The target is a DUF2325 domain-containing protein from Eubacteriales.

Target sequence: MKKAIAAKRITIVGGNENWVKKLRQEFPNWKFVSASVSSTVDNMSILKAERVILFTDTLGHSNYYKFMQTIQSHHIPFSFLHGVNIERNIIQIYDDIFEKR

Starting nanobody binder, numbered sequentially along the chain: QVQLQESGGGLVQAGGSLRLSCAASGSISSFMFTGWYRQAPGKQRELVAVISSGGTNYADSVKGRFTISRDNAKNTVYLQMDSLRPEDTAVYYCNAVGPTGRGLNYWGQGTQVTVSS

Here is the predicted structure of the unmutated complex.
């Protein structure tokens, strides 16, 4: 499960700091973008992603507009996640990548 | 599965007004974000307006002319379009997203808006 998603180009938007730290250690090739900060590097991480994972706990209507305009205009696959359960979130990310939507 | 159905599109002269409606088959208040996109021939789909419990946002090209609203009792999202311009000509799509999980990105079939000069 983890090996199958580790090689995918995944961009994580937001999330709990402790959760994100653990994900960075487990998935060093994934990109991690703060929900409150936008930059040129962050835009390229989104545009190059095979899937963008947005954490609703850190996502307000203002930053939603910034991210979703790029995502939906370029037809980039995305999912919303919430909470801090790492194992559950990894399972959900695997399902989002390998199941048709 | 939620279905979204747009209505209210049509042909209008520049400077005119139209009101688009998007009726949902389920509770519209269960979505985190609802809104409108548009796509002109040969162009990328563009986010026009979005509404959530925290407020609204608009594309710069429509600020001051378009107003998004919703009526949770009617499960309907509206787009009031005033001072229409020929460049507003597009297919307008209703969209609903969230709150969590997979497959919560719903689209309507679209309604044509044509603005003549």
């Amino acid at each position: 499960m983890k090996k199958a998603i580790a090689a995918k180009r995944i961009t994580i938007v937001g999330g709990n700091e402790n959760w994100v730290k653990k994900l960075r250690q487990e998935f060093p090739n994934w990109k991690f973008v703060s929900a409150s900060v936008s930059s040129t590097v962050d835009n390229m991480s989104i545009l190059k992603a095979e899937r963008v994972i947005l954490f609703t706990d850190t996502l307000g209507h203002s930053n939603y507009y910034k991210f979703m305009q790029t995502i939906q205009s370029h037809h980039i696959p995305f999912s919303f996640l919430h909470g801090v359960n790492i194992e559950r979130n990894i399972i959900q990310i695997y399902d989002d990548i390998f199941e048709k939507r | 599965q939620v279905q979204l159905q747009e209505s209210g599109g049509g042909l209008v002269q520049a400077g005119g007004s139209l009101r688009l409606s998007c009726a949902a088959s389920g509770s519209i208040s269960s979505f985190m974000f609802t809104g409108w996109y548009r796509q002109a021939p040969g162009k990328q789909r563009e986010l026009v307006a979005v509404i959530s419990s925290g407020g609204t946002n608009y594309a710069d090209s429509v600020k001051g002319r378009f107003t998004i609203s919703r009526d949770n009792a009617k499960n309907t999202v509206y787009l009031q379009m005033d001072s229409l311009r020929p460049e507003d000509t597009a297919v307008y799509y209703c969209n609903a997203v969230g709150p969590t999980g997979r497959g919560l990105n719903y689209w309507g079939q679209g309604t044509q808006v044509t603005v003549s000069s």

Every effect on binding described here, like every structure, comes from computation rather than experiment.

## Position 33

The first mutant changes the binder's Phe33 to Trp, in CDR1, where the phenyl ring rests against the target's Tyr64. Is it predicted to outperform the starting design? No, it underperforms, and the model cannot place it reliably. The larger indole may be hard to fit beside Tyr64, so Phe33 stays.

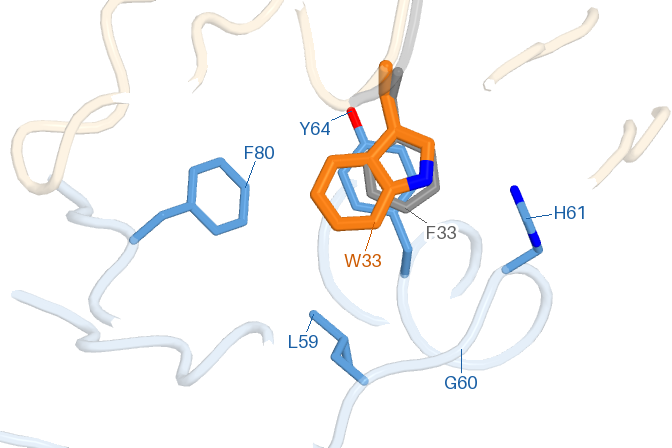
Phe33 to Trp near the target's His61, Tyr64 and Phe80, with the old side chain gray, the new one orange and target residues blue. In every panel, a dashed line is a polar contact in that particular model; the text counts only contacts that most of the models share.

## Positions 56 and 105

In CDR2, Thr56 to Asn alters a residue that grazes the target's His61. In CDR3, Asn105 to Phe replaces one that hydrogen-bonds to the target's Gln72 and lies against Phe78. Is binding predicted to be better? No, worse, with an uncertain pose. Phenylalanine cannot make that hydrogen bond, a plausible cost, though either substitution could be responsible.

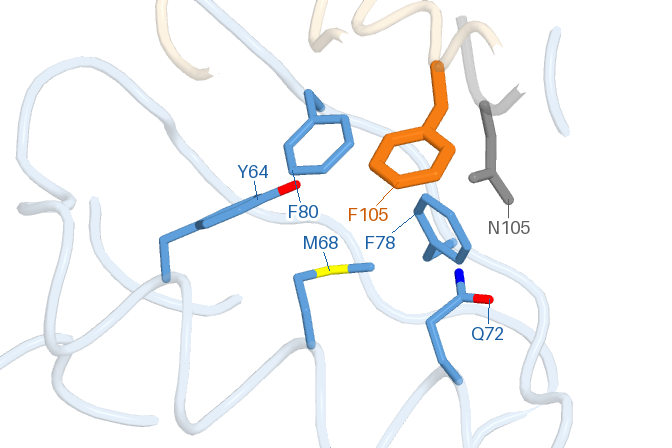
Asn105 to Phe near the target's Gln72 and Phe78.

## Positions 59 and 102

Ala59 to Leu enlarges a residue just brushing the target's Tyr65. Arg102 to Trp removes a side chain lying along the target's Asp96, Glu99 and similarly charged Arg101. Help, hindrance or neither? A predicted hindrance, with no dependable pose. Two nearby acids may make the binder's positive charge worth keeping, although Leu59 could also be at fault.

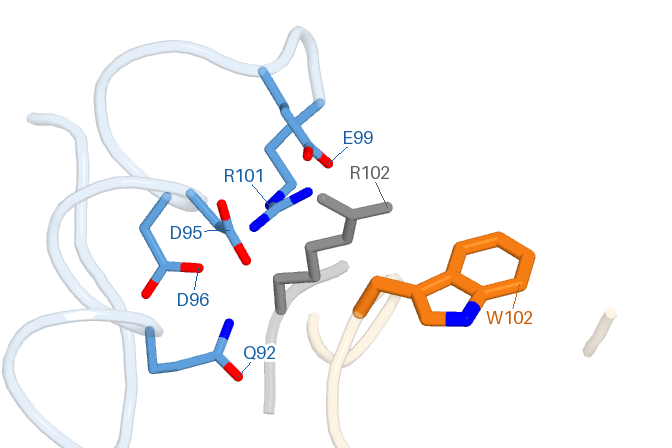
Arg102 to Trp, overlaid on the earlier pose, near the target's Asp96, Glu99 and Arg101.

## Positions 57, 97 and 99

This mutant combines Asn57 to Phe, Val97 to Phe and Pro99 to Thr. Asn57 contacts the target's Tyr65, Val97 nestles against its Phe78 and Phe80, and Pro99 skims its Thr56 and Phe80. Is it expected to bind less well than the starting design? Yes, less well, and its placement is unresolved. A ring at 97 might crowd a spot that valine already fills, but the three effects cannot be separated.

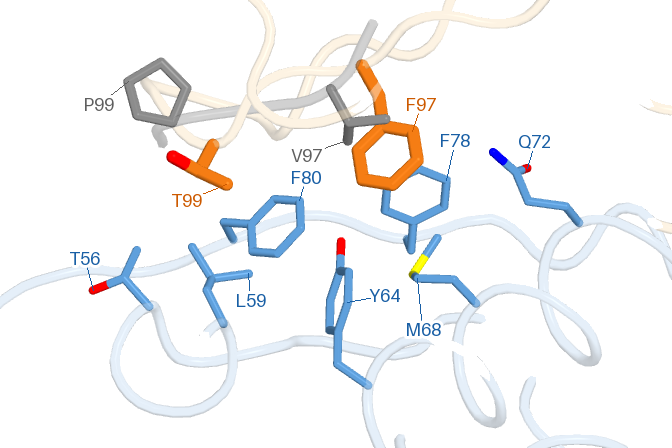
Val97 to Phe and Pro99 to Thr near the target's Thr56, Phe78 and Phe80.

## Positions 97 and 103

Val97 to Tyr again alters the contact with the target's Phe78 and Phe80, while Gly103 to Glu replaces a residue with no consistent contact. Does the pair enhance predicted binding? No, it greatly reduces it, and no trustworthy pose emerges. Crowding at 97 is again possible, as is a need for glycine's flexibility in CDR3. The starting design remains the best so far.

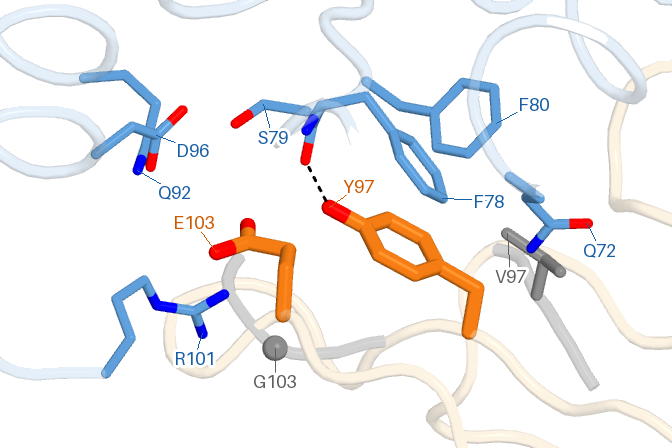
Val97 to Tyr and Gly103 to Glu near the target's Phe78, Ser79 and Phe80.

## Positions 33, 57 and 101

Now take Phe33 to Asp, Asn57 to Tyr and Gly101 to Tyr. The old residues respectively meet the target's Tyr64, meet Tyr65 and graze Phe80. Does this mutant outperform the starting design in the prediction? Yes, and all three substitutions are carried forward.

Asp33 hydrogen-bonds to the target's Tyr65, Tyr57 lies against that same ring, and Tyr101 forms a backbone-to-backbone hydrogen bond with Phe80. The binder loses contacts from Met32 to the target's Thr56, Gly54 to His61, and Arg102 to Arg101. A carboxylate suits a tyrosine hydroxyl, and an exposed strand invites backbone pairing, so the gains probably outweigh the losses. No single substitution can claim the credit.

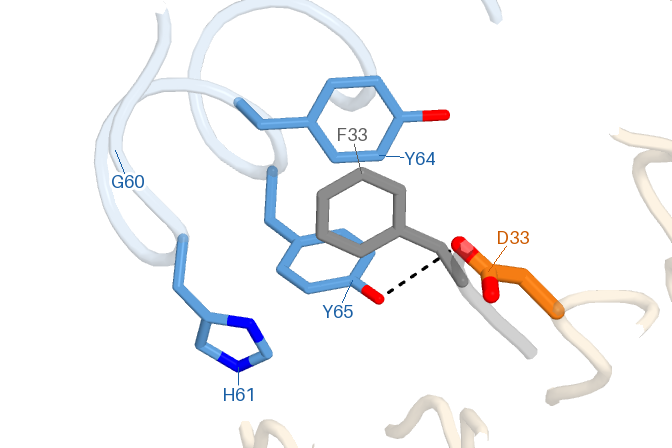
Phe33 to Asp near the target's His61, Tyr64 and Tyr65.

## Position 100

Thr100 to Leu puts a larger, greasier side chain on a CDR3 residue that only brushes the target's Phe80. Does the binder do better with it? No, predicted binding is far worse, and the pose is uncertain. The old contact is too slight to explain this. Perhaps threonine helps shape the loop beside the binder's Tyr101.

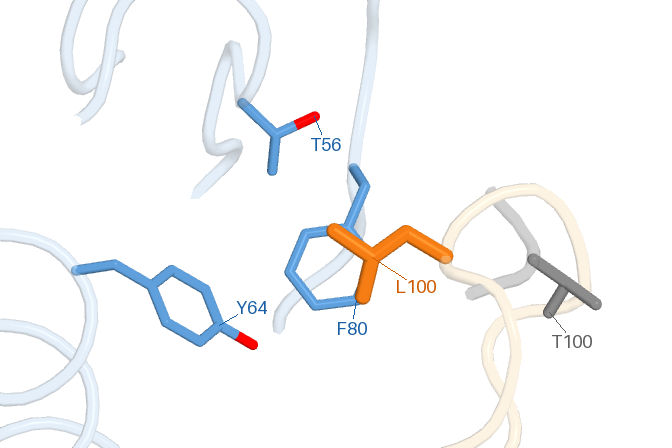
Thr100 to Leu, overlaid on the earlier pose, near the target's Thr56, Tyr64 and Phe80.

## Positions 57 and 101

Tyr57 to Phe strips the hydroxyl from a ring touching the target's Tyr65. Tyr101 to Glu replaces the residue whose backbone pairs with the target's Phe80. What is the verdict? A large predicted hindrance, without a reliable pose. Glutamate could in principle keep a backbone bond, so the trouble may be its charge, the missing ring, or the lost hydroxyl at 57. Both tyrosines stay.

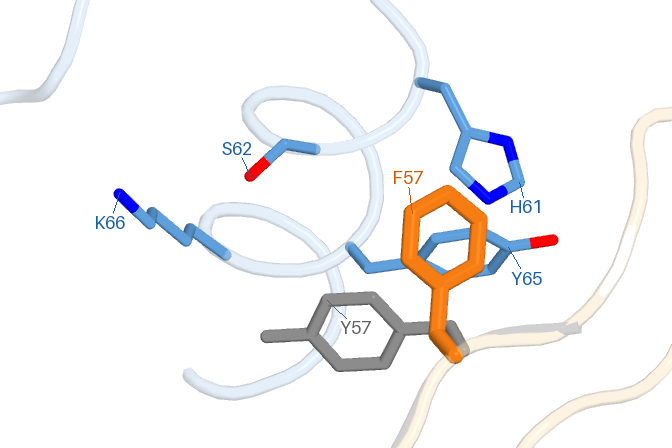
Tyr57 to Phe, overlaid on the earlier pose, near the target's His61 and Tyr65.

## Position 52

Ser52 to Arg lengthens a CDR2 residue that scarcely reaches the target's His61 and Tyr65. Is this mutant predicted to bind less well than the best design so far? No, it binds better in the model, and Arg52 is kept.

The arginine hydrogen-bonds to the target's Tyr65, and the binder's Asp33 now also nestles against that residue. Since the substitution comes alone, the gain is its own. A long hydrogen-bond donor probably spans a gap that serine cannot.

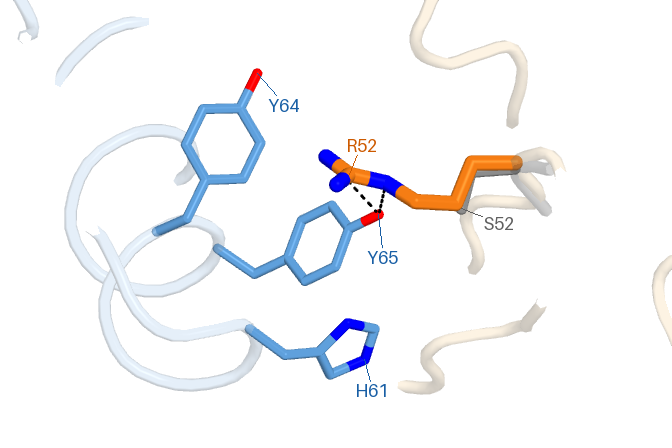
Ser52 to Arg near the target's His61, Tyr64 and Tyr65.

## Positions 33, 95 and 97

Consider Asp33 to Arg, Asn95 to Leu and Val97 to Pro. Asp33 by now hydrogen-bonds to the target's Tyr64 and Tyr65, Asn95 bonds to Gln72, and Val97 sits against Phe78 and Phe80. Is binding enhanced? No, the prediction falls sharply, with no settled pose. Any of the three could be responsible: arginine reverses a charge near the binder's Arg52, leucine lacks a polar side chain, and proline constrains the backbone.

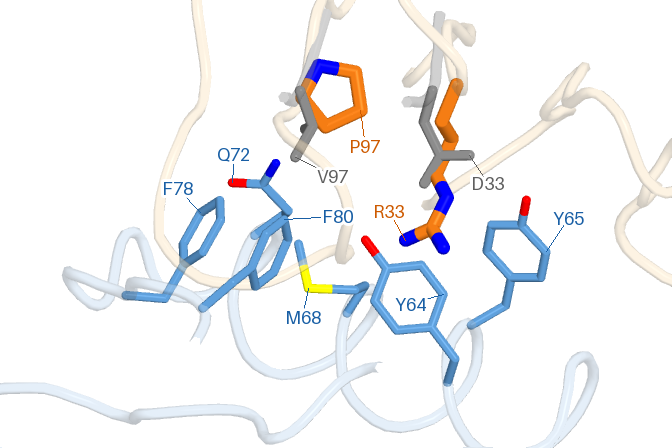
Asp33 to Arg and Val97 to Pro, overlaid on the earlier pose, near the target's Tyr64, Tyr65, Phe78 and Phe80.

## Positions 57 and 103

Tyr57 to Asp removes a ring from the target's Tyr65, while Gly103 to Phe adds one where the binder skims the target's Phe78, Ser79 and Phe80. Does this outperform the best design so far? No, it is predicted to underperform badly, and its position is unclear. Lost aromatic contact and crowding along the strand are both plausible causes.

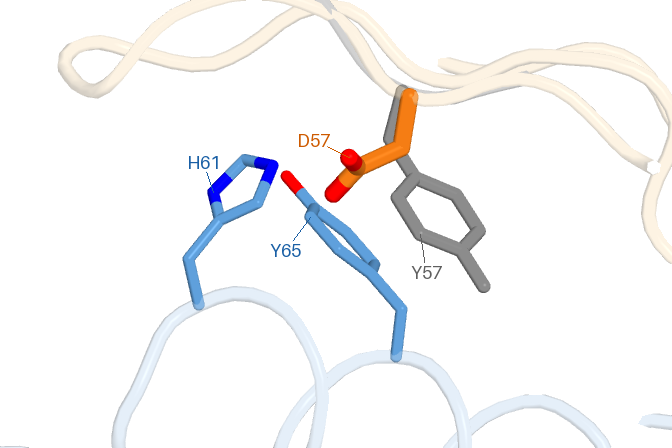
Tyr57 to Asp, overlaid on the earlier pose, near the target's His61 and Tyr65.

## Positions 33 and 34

Asp33 to Phe restores the original residue in place of one that hydrogen-bonds to the target's Tyr64 and Tyr65. With it comes Thr34 to Ile, at a position without lasting target contact. Is modelled binding better? No, worse.

Phe33 settles against the target's Tyr64, Met68 and Phe80, Ile34 stays clear of the target, and the binder's Met32 trades Tyr64 for the target's Thr56. Hydrophobic contact apparently fails to repay the lost hydrogen bonds, though Ile34 might also disturb the binder internally. Asp33 stays.

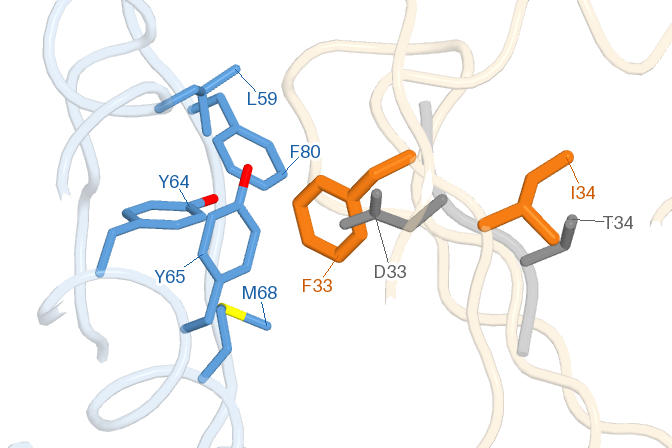
Asp33 to Phe and Thr34 to Ile near the target's Tyr64, Tyr65, Met68 and Phe80.

## Positions 103 and 105

Gly103 to Asp adds charge where the binder brushes the target's strand. Asn105 to Pro removes the amide that bonds to the target's Gln72 and touches Phe78. Do they help, hinder or do neither? They hinder predicted binding severely, leaving the pose in doubt. Losing a glycine and gaining a proline could reshape CDR3, on top of the missing hydrogen bond.

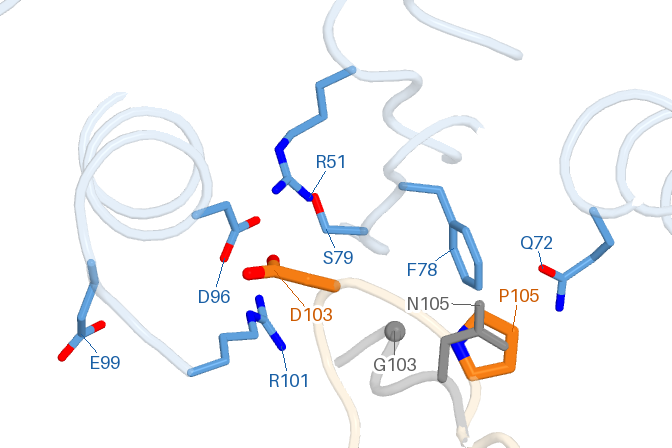
Gly103 to Asp and Asn105 to Pro, overlaid on the earlier pose, near the target's Gln72, Phe78 and Ser79.

## Positions 99 and 104

Pro99 to Lys and Leu104 to Asp put two charges into CDR3. The proline grazes the target's Phe80, and the leucine leans on the target's Arg101. Should we expect this mutant to bind less well? No, it is predicted to bind better, and it becomes the best design so far.

Neither new residue holds a steady contact with the target. Instead, the binder's Tyr101 shows its backbone bond to Phe80 afresh and gains contact with the target's Gln92 and Asp96, while Met32 leaves Tyr64. The benefit seems indirect, perhaps a better-seated loop, and cannot be assigned to either substitution alone.

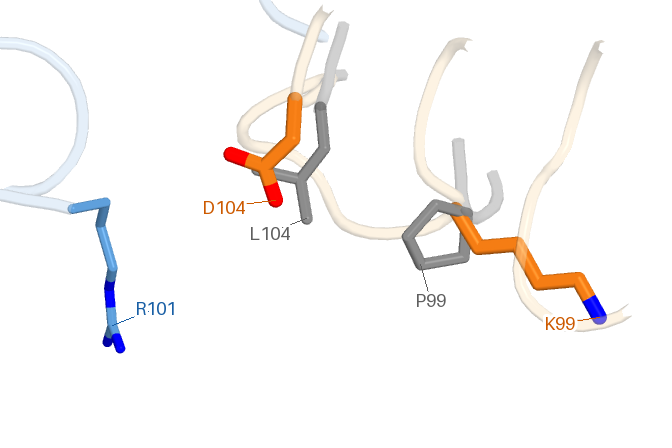
Leu104 to Asp and Pro99 to Lys, with the target's Arg101.

## A ring at position 103

Gly103 to Trp puts the largest side chain where the binder lightly touches the target's Phe78 and Phe80. Does it enhance binding? No, it greatly reduces predicted binding.

Trp103 lies against the target's Ser79 and Phe80 and hydrogen-bonds to the Phe80 backbone. But the binder's Tyr101 loses its own bond there, along with its contact with Asp96. The new residue appears to displace a more valuable neighbour.

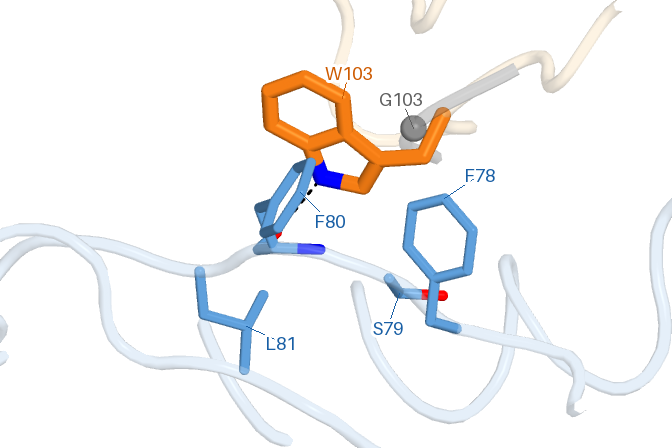
Gly103 to Trp near the target's Phe78, Ser79 and Phe80.

## A hydroxyl at position 103

Gly103 to Thr makes a smaller addition beside the target's Phe78 and Phe80. Does this mutant outperform the best design so far? No, it is predicted to underperform, though less severely than tryptophan.

Thr103 touches the target's Phe78, Ser79 and Phe80 and bonds to the Phe80 backbone. The binder's Met32 gains contact with Tyr64, and Arg102 with Glu99. Yet Tyr101 loses its backbone bond, and Asp33 and Leu47 no longer press against the target's Tyr65. Even a modest side chain seems to shift the wider interface, so glycine stays.

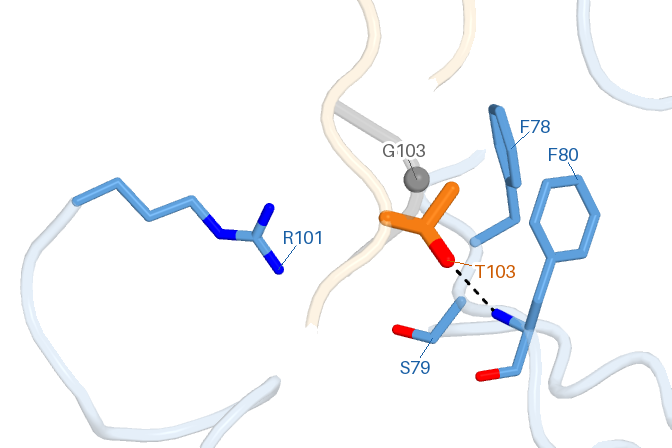
Gly103 to Thr near the target's Phe78, Ser79, Phe80 and Arg101.

## Positions 32 and 103

Here Met32 to Asn joins Gly103 to Thr. The methionine rests on the target's Phe80, which the glycine only grazes. Is predicted binding better than in the best design so far? No, far worse.

Asn32 still touches the target's Phe80 and hydrogen-bonds to Tyr64, while Thr103 again bonds to the Phe80 backbone. The binder's Asp33 shifts toward Tyr64 and lets go of Tyr65, as does Leu47. The drop exceeds that of Thr103 alone, suggesting that methionine's longer, nonpolar side chain serves better in this setting.

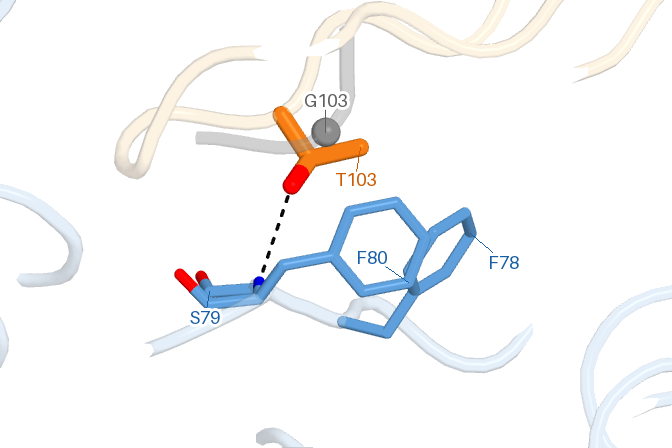
Gly103 to Thr near the target's Phe78, Ser79 and Phe80.

## Positions 32, 98 and 103

This mutant combines Met32 to Asn, Gly98 to Tyr and Gly103 to Thr. Met32 lies against the target's Phe80, and both glycines brush it. What verdict does the prediction give? Neither help nor hindrance, really, so none is kept.

Asn32 and Tyr98 make no persistent target contact. Thr103 keeps its bond to the target's Phe80 backbone, and Asp33 and Leu47 again release Tyr65. Now, however, the binder's Lys99 touches Phe80 and bonds to its backbone. Tyr98 is the only difference from the previous mutant, so it accounts for the recovery, possibly by repositioning Lys99.

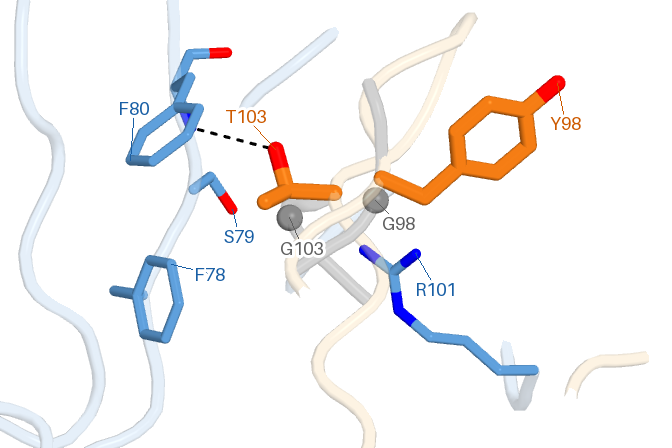
Gly103 to Thr and Gly98 to Tyr near the target's Phe78, Ser79 and Phe80.

## The design and its target

The best design overall carries Phe33 to Asp, Ser52 to Arg, Asn57 to Tyr, Pro99 to Lys, Gly101 to Tyr and Leu104 to Asp. It is predicted to bind far better than the start, with a confidently modelled interface.

Final sequence: QVQLQESGGGLVQAGGSLRLSCAASGSISSFMDTGWYRQAPGKQRELVAVIRSGGTYYADSVKGRFTISRDNAKNTVYLQMDSLRPEDTAVYYCNAVGKTYRGDNYWGQGTQVTVSS

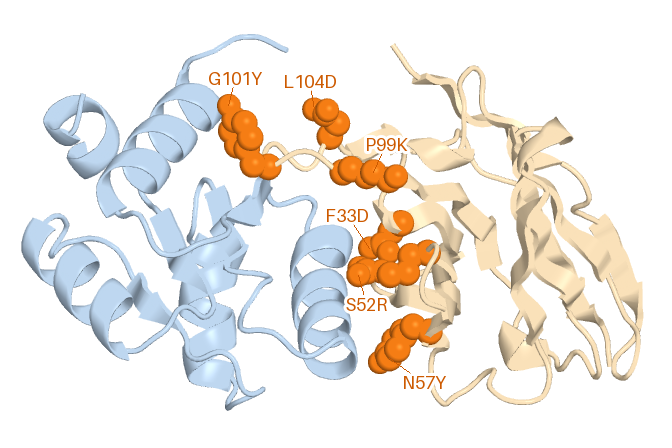
The whole final complex, with the target pale blue, the binder pale orange and side chains that differ from the start as orange spheres.

So what does this target want? Around its helical Tyr64 and Tyr65, the predictions favor hydrogen-bonding partners, Asp33 and Arg52, backed by ring and hydrophobic contact from Tyr57, Leu47 and Val50. Along its Phe78 to Phe80 strand, they favor nonpolar Met32 and compact Val97, with Tyr101 pairing backbones and reaching the target's Gln92 and Asp96.

The favored design also meets the target's Gln72 with the amides of Asn95 and Asn105 and the rings of Tyr37 and Trp107. Its framework Gln44 and Arg45 hydrogen-bond to the target's His74 and Ser73, and Arg102 forms a salt bridge with Glu99. These are retained contacts whose individual worth is untested. Lys99 and Asp104 appear to help indirectly.

The predictions argue against leucine at 100 and, more tentatively, against rings or proline at 97 and losing the amides facing Gln72. They favor leaving 103 as glycine, since the contacts a side chain makes there come at the expense of others.